User: What chemical problem does this site on a Betaproteobacteria transposase pose for a nanobody?

Reply: Acidic side chains lie among hydrophobic ones on a surface of helices and loops. A binder has to cover the greasy parts without stranding nearby charges or backbone groups away from water. Every structure and outcome discussed here is a model's prediction, plausible but untested by experiment.

User: The target sequence is: MAGLATIEEFEEDLEALYETHPDVAGLIDALIEELGNDEDYLQTLLDDVPKWHFMYQPAFEFKLFSEARKSNRSIYSLKLYDLDGSKIPFRVFVTYDRAVNEYLVLSVQPRKTCYDTSTADYRDLCDRYDRLNIFAH

The starting nanobody is: QVQLVESGGGLVQAGGSLRLSCAASGITKGIYSYAWYRQDPGKQRALVARIRSTGNIDYDDSVKGRFTISRDNAKNTVHLQMNSLKPEDTAVYYCNAAELLSRKQYWGQGTQVTVSS

Predicted complex (target, then binder):
């Protein structure tokens, strides 16, 4: 059964975000909790990527982070929406560990800079991913 | 099967106060947000106040400083304290509950608030 977990560094990101953007932190916190309790949703997340052509107003869109993939890192981003459909100016980064069928929440970063691969924040995200060593069997 | 029942509406003179209450029952999943909406004749429902499970609160600009939303998780109730009421506050007020992931919303039947000059 598919699971969802967070790494310690993400929890630290979330704590810091509560200090500066408590409404965003609270939304992310609630979303991660709800998603982690929905095994059926998690089972289909990679197979059933939310599609905008269905005219849905989803809680998030799940997309491959293509720049990370170029360096052989399978990292996905969550584009988040508030209850009124407005875009949240932060991204949550996730990976999937196929060996144990578990998603791992890695990081939360501002949308404005999160895709800039020249930043220390991008290098830190990659380091968090690399430390998971999820293919080392 | 979430059900929301509003109470506390009525007629009040300008400058007066009312306290709206909303009792929620049948909750089987987490409710991320409770809110109060108002509806004027011929218009869509408009957000007045929202309180999230995290305690984060939003108010419409026209009610800031006059209205206070609160929730009591032990009793599954939400309240709207309406102070310094104006004739413009006259509307039907609806209690709303929302789940975050599913986007499912629940609505009460509404309670009339009438503010006389």
């Amino acid at each position: 059964m598919a699971g969802l977990a967070t790494i310690e560094e993400f929890e630290e990101d979330l704590e810091a975000l509560y200090e500066t953007h408590p409404d965003v932190a609270g939304l992310i916190d609630a979303l991660i909790e709800e998603l982690g309790n929905d095994e059926d949703y998690l089972q289909t997340l990679l197979d059933d990527v939310p599609k905008w052509h269905f005219m849905y107003q989803p809680a998030f869109e799940f997309k491959l982070f293509s720049e990370a993939r170029k360096s052989n890192r399978s990292i996905y981003s969550l584009k988040l929406y508030d209850l009124d459909g407005s875009k949240i100016p932060f991204r949550v980064f996730v990976t999937y560990d196929r060996a144990v069928n578990e998603y791992l929440v890695l990081s939360v970063q501002p949308r404005k800079t999160c895709y800039d691969t020249s930043t220390a924040d991008y290098r830190d995200l990659c380091d968090r991913y690399d430390r998971l060593n999820i293919f080392a069997h | 099967q979430v059900q929301l029942v509003e109470s506390g509406g009525g007629l009040v003179q300008a400058g007066g106060s009312l306290r709206l209450s909303c009792a929620a029952s049948g909750i089987t999943k987490g409710i991320y947000s409770y809110a109060w909406y108002r509806q004027d004749p011929g218009k869509q429902r408009a957000l007045v106040a929202r309180i999230r499970s995290t305690g984060n609160i939003d108010y419409d600009d026209s009610v800031k400083g006059r209205f206070t939303i609160s929730r009591d998780n032990a009793k599954n109730t939400v309240h709207l304290q309406m102070n310094s009421l104006k004739p413009e506050d006259t509307a039907v007020y609806y209690c709303n509950a929302a789940e975050l992931l599913s986007r499912k919303q629940y609505w009460g039947q509404g309670t009339q608030v009438t503010v006389s000059s």

Numbering runs sequentially along each chain, without an antibody scheme. What happens with the binder substitutions N56A and L100Y?

Reply: Predicted affinity falls sharply, and the model cannot place this design reliably. In the starting design, our incumbent, N56 in CDR2 rests against the target's D23, and L100 in CDR3 against its helical A30 and L31. Alanine removes a polar group, while tyrosine may be too bulky for the leucine's place. Either could be responsible.

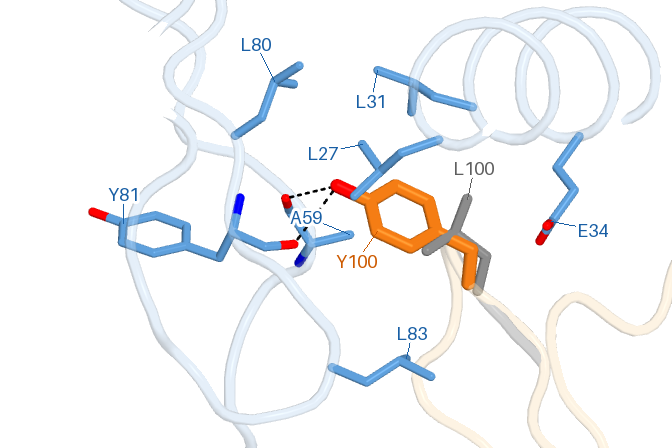
L100Y is shown near the target's L27, L31 and E34, with the old side chain gray, the new one orange and target residues blue. Only one of the repeated predictions is pictured each time, with dashes for its possible hydrogen bonds; the text counts only contacts that most of the models share.

User: What about Y32I with L100Q?

Reply: This design ranks worse, and its position on the target is uncertain. The incumbent's Y32, in CDR1, covers the target's A30 and L83, close to L100. Losing the ring and adding a polar amide could each weaken that hydrophobic cover.

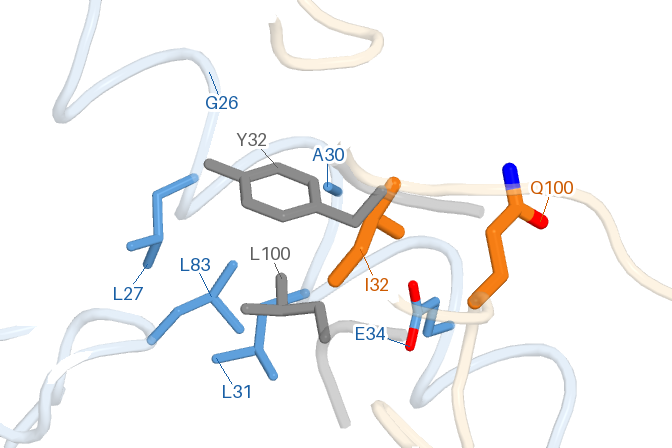
Y32I and L100Q are overlaid on the incumbent's pose near the target's L27, A30, L31 and L83.

User: And Y32T together with R103G?

Reply: Predicted binding is greatly reduced, with no dependable docking. The incumbent's R103, in CDR3, hydrogen bonds to the target backbone at Q57, Y81 and D82 and lies along P58, A59 and L83. Glycine offers no side chain to bridge those loops, but the ring at position 32 disappears too, so the blame cannot be divided.

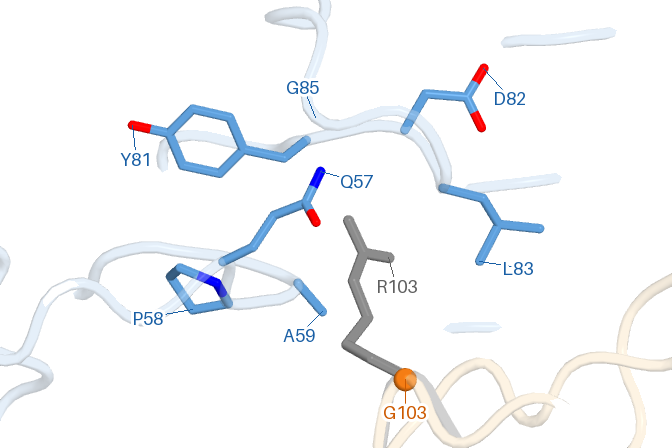
R103G is overlaid on the incumbent's pose beside the target's Q57, Y81 and D82.

User: How does S33I fare alone?

Reply: It is predicted to impair binding. The binder's S33 only grazes the target's L83, and the isoleucine design has no trustworthy pose. A larger, branched side chain may disturb CDR1, though so faint a contact explains little.

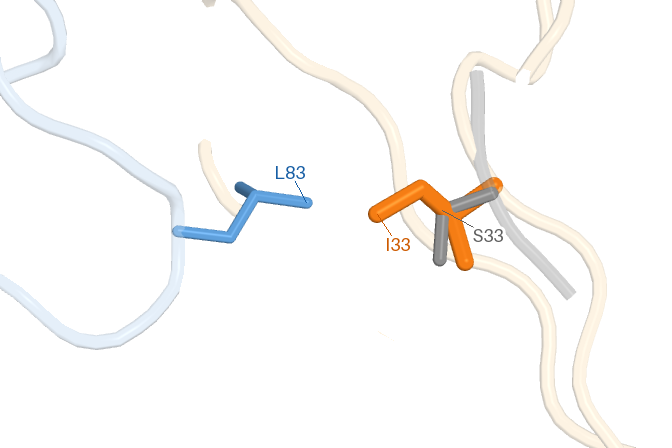
S33I is shown with the target's L83.

User: What do N56K and L101R do?

Reply: Predicted affinity decreases steeply, and no convincing complex emerges. The incumbent's L101, in CDR3, nestles among the target's E34, L35, Y41 and F60, with its backbone hydrogen bonded to E34. Arginine would bring charge into a largely hydrophobic spot, a plausible cost, although the lysine may also contribute.

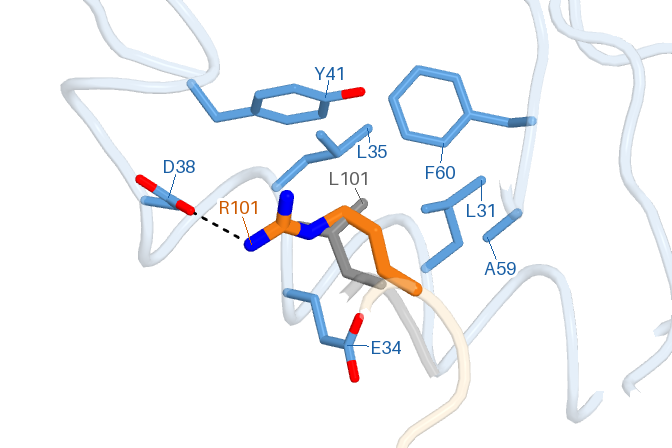
L101R is shown among the target's E34, L35, Y41 and F60.

User: What if the pair is N56S and L101F?

Reply: That also ranks far worse, with its placement unresolved. Phenylalanine keeps position 101 hydrophobic, but its rigid ring may not fit where leucine does. This design alone cannot separate that from shortening the binder's N56 beside the target's D23.

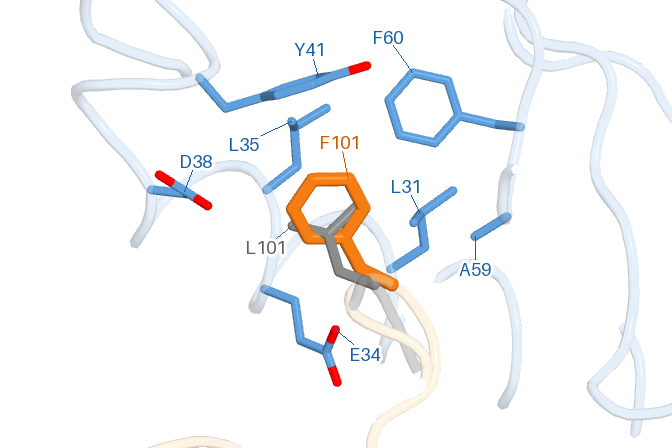
L101F is shown among the target's L31, L35, Y41 and F60.

User: What comes of R52T with R103E?

Reply: A large fall in predicted affinity, and no reliable pose. The binder's R52, in CDR2, forms a salt bridge with the target's D82, which threonine cannot replace. Glutamate at 103 cannot donate arginine's hydrogen bonds and brings negative charge toward that same aspartate. Both changes plausibly hurt.

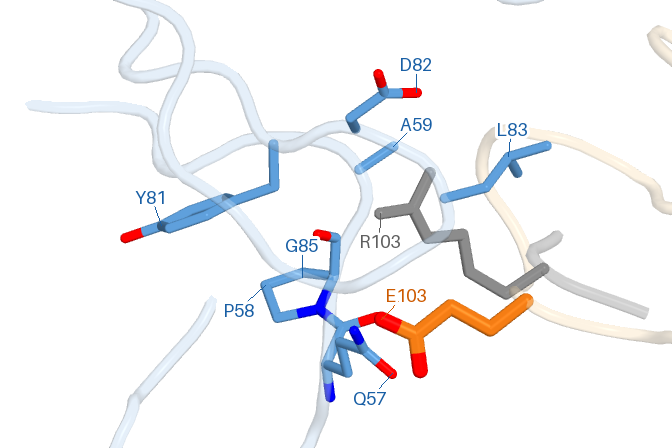
R103E is overlaid on the incumbent's pose near the target's Q57, Y81 and D82.

User: How about S33V and N56K?

Reply: Together they are predicted to impair binding severely, leaving the docking uncertain. Lysine at 56 might seem a natural partner for the target's D23, but both designs carrying it rank poorly. Each has another substitution, here a branched residue at 33 that recalls S33I, so lysine's own effect stays unknown.

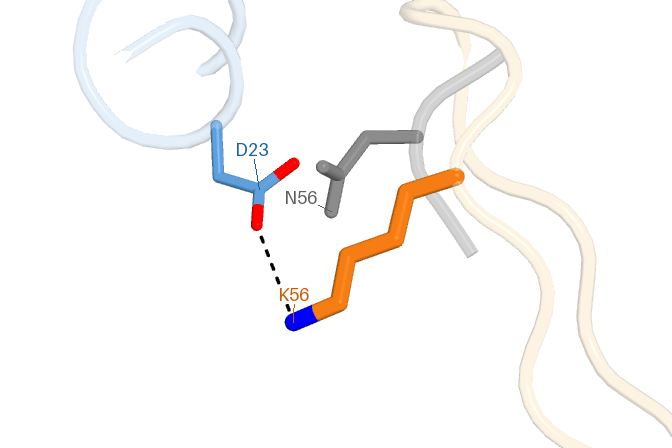
N56K is shown beside the target's D23.

User: And R103M by itself?

Reply: Predicted affinity drops a long way, and the model finds no settled arrangement. This isolates position 103. Methionine is long enough to lie against the target's P58, A59 and L83, but cannot donate hydrogen bonds to the loop backbone. Arginine's charged, hydrogen-bonding tip therefore seems to matter, which also fits the glycine and glutamate designs.

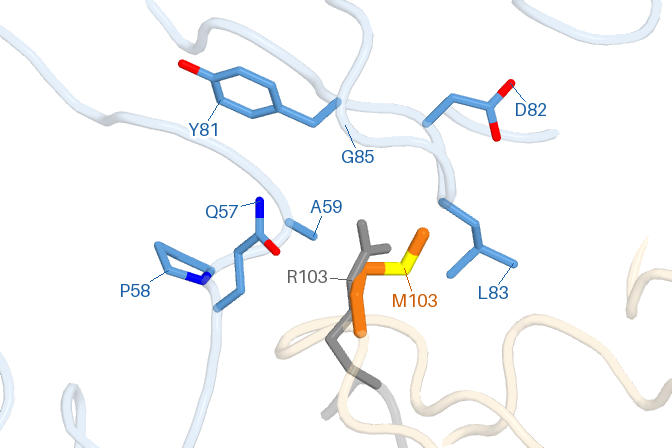
R103M is shown near the target's Q57, P58, A59, Y81 and D82.

User: What does R50A do?

Reply: The design ranks much worse and cannot be placed with confidence. The binder's R50, in CDR2, merely brushes the target's L83, so direct contacts do not explain this. It may support neighboring loops or supply useful positive charge near an acidic surface.

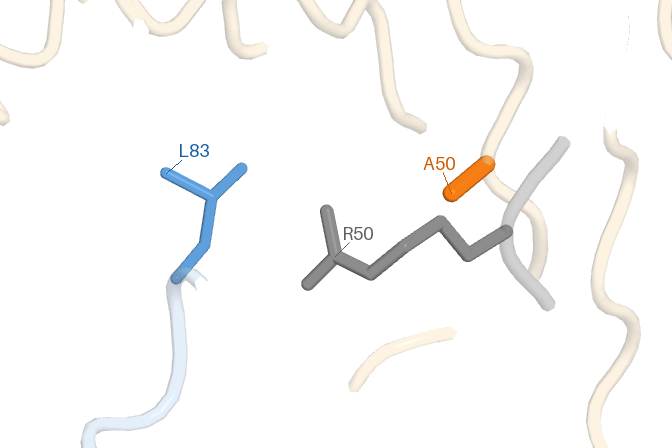
R50A is shown with the target's L83.

User: What about S53N with E99F?

Reply: Predicted affinity rises, and this design becomes the incumbent. In CDR2, S53 has no stable target contact, whereas N53 lies against the target's G26 and hydrogen bonds to its backbone. In CDR3, E99 hardly reaches the target's L83, whereas F99 leans on its E34. Reaching the backbone that glycine leaves exposed and removing an acid near an acidic surface could both help, but neither substitution is isolated.

Elsewhere, the binder's K29 gains a salt bridge to E33, and Y32 a hydrogen bond to D82. Its T54 leaves G26, L100 leaves A30, and R103 loses the bond to Y81.

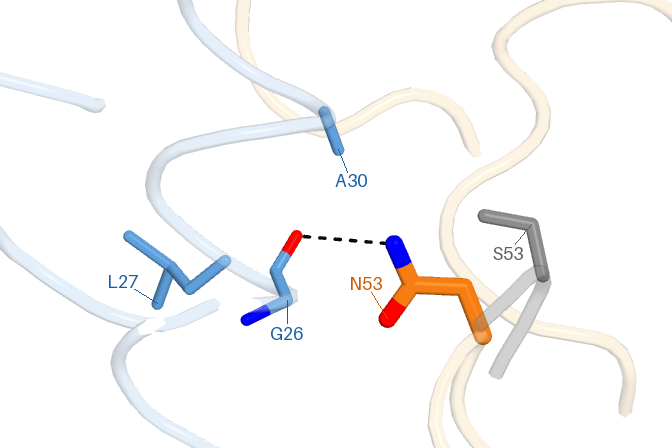
S53N is shown beside the target's G26, L27 and A30.

User: Building on that, what does G30I do?

Reply: Predicted binding is improved, so the isoleucine is carried forward. The binder's G30, in CDR1, only skims the target's E33, while I30 settles against it. The binder's K29 loses its contact and salt bridge with E33, so the added nonpolar contact, or a less flexible loop, apparently outweighs that ion pair.

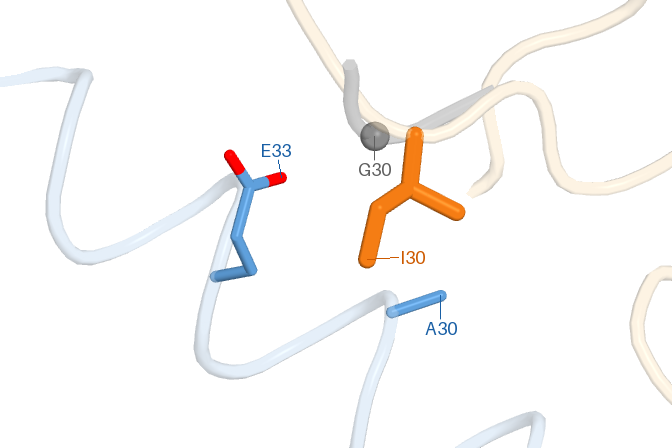
G30I is shown near the target's A30 and E33.

User: And Y32R with T54K?

Reply: Predicted affinity decreases greatly, with no credible pose, and the incumbent stays. Its Y32 touches the target's L27 and L83 and hydrogen bonds to D82, while its T54, in CDR2, touches P22 and hydrogen bonds to D23. Long cationic side chains may fit these close contacts poorly, even with aspartates nearby.

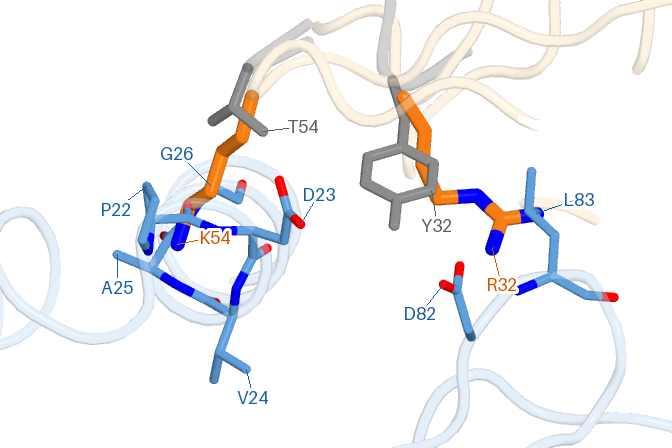
Y32R and T54K are overlaid on the incumbent's pose near the target's P22, D23, D82 and L83.

User: What happens with N56S and S102R?

Reply: This design ranks better and takes over as incumbent. S56 keeps the hydrogen bond that N56 makes to the target's D23, with less packing. In CDR3, S102 hydrogen bonds to the target's E34, whereas R102 reaches D38 for a salt bridge and lies against Y41 and K51, despite the lysine's like charge.

The binder's K29, L100 and L101 gain contact with E34, A30 and D38 respectively. Its I30 leaves E33, R52 loses the D82 salt bridge, and Y32 no longer packs against D82. Arginine's reach is a plausible source of the gain, though it is not isolated. Serine's acceptability here also points to L101F as the likelier problem in their earlier pairing.

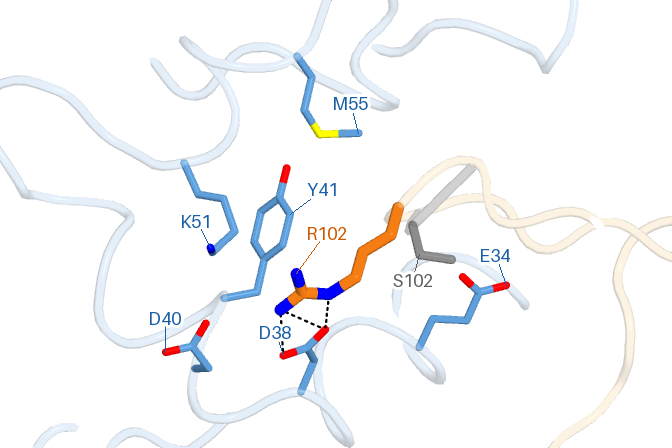
S102R is shown among the target's E34, D38, Y41 and K51.

User: What about Y32H?

Reply: Predicted binding is essentially unchanged, so the incumbent keeps its tyrosine. Histidine preserves the hydrogen bond to the target's D82 and contact with L83, but gives up L27 and A30. The binder's I30 gains contacts with A30 and E33, while K29 leaves E34 and L100 leaves A30 and L83. A ring able to hydrogen bond may be what position 32 needs, although the other replacements there all come with a second substitution.

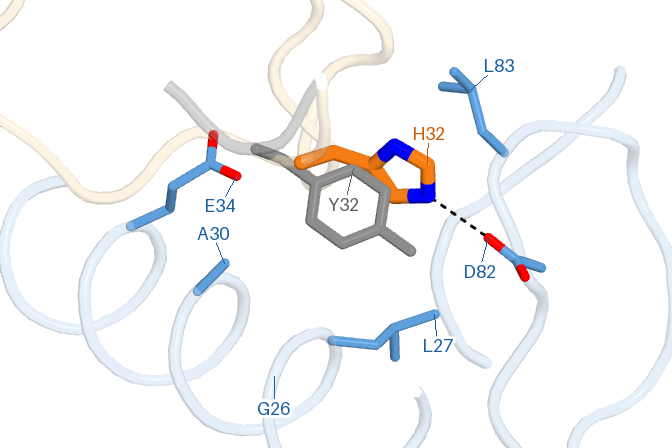
Y32H is shown near the target's L27, A30, D82 and L83.

User: Which design is best overall?

Reply: The one carrying G30I, S53N, N56S, E99F and S102R. It ranks far better than the start and has a confidently predicted interface.

Its sequence is: QVQLVESGGGLVQAGGSLRLSCAASGITKIIYSYAWYRQDPGKQRALVARIRNTGSIDYDDSVKGRFTISRDNAKNTVHLQMNSLKPEDTAVYYCNAAFLLRRKQYWGQGTQVTVSS

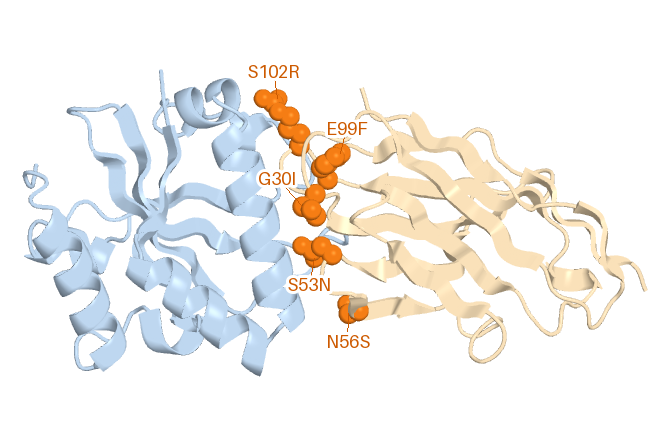
The whole final complex is shown with the target pale blue, the binder pale orange and side chains that differ from the start as orange spheres.

User: So what does this target want from a binder?

Reply: The predictions favor an interface centered on CDR3. Leucines at binder positions 100 and 101 cover the target's L27, A30, L31, L35, Y41 and F60, and their backbone bonds to E34. Arginine at 103 donates hydrogen bonds to the target's loop backbone, arginine at 102 pairs with D38, and F99 rests on E34.

Around that core, they favor tyrosine or histidine at 32 for the target's D82, asparagine at 53 for G26, and small polar residues at 54 and 56 for D23. Isoleucine at 30 and arginine at 50 are favored too, though the final contacts do not explain why.

They argue against replacing R103 or R50 and against branched bulk at 33. More tentatively, since the evidence comes from paired substitutions, they discourage aromatic or polar replacements for the leucines, and long positive side chains at 32, 54 or 56. Even on this acidic target, positive charge appears to help only where it fits.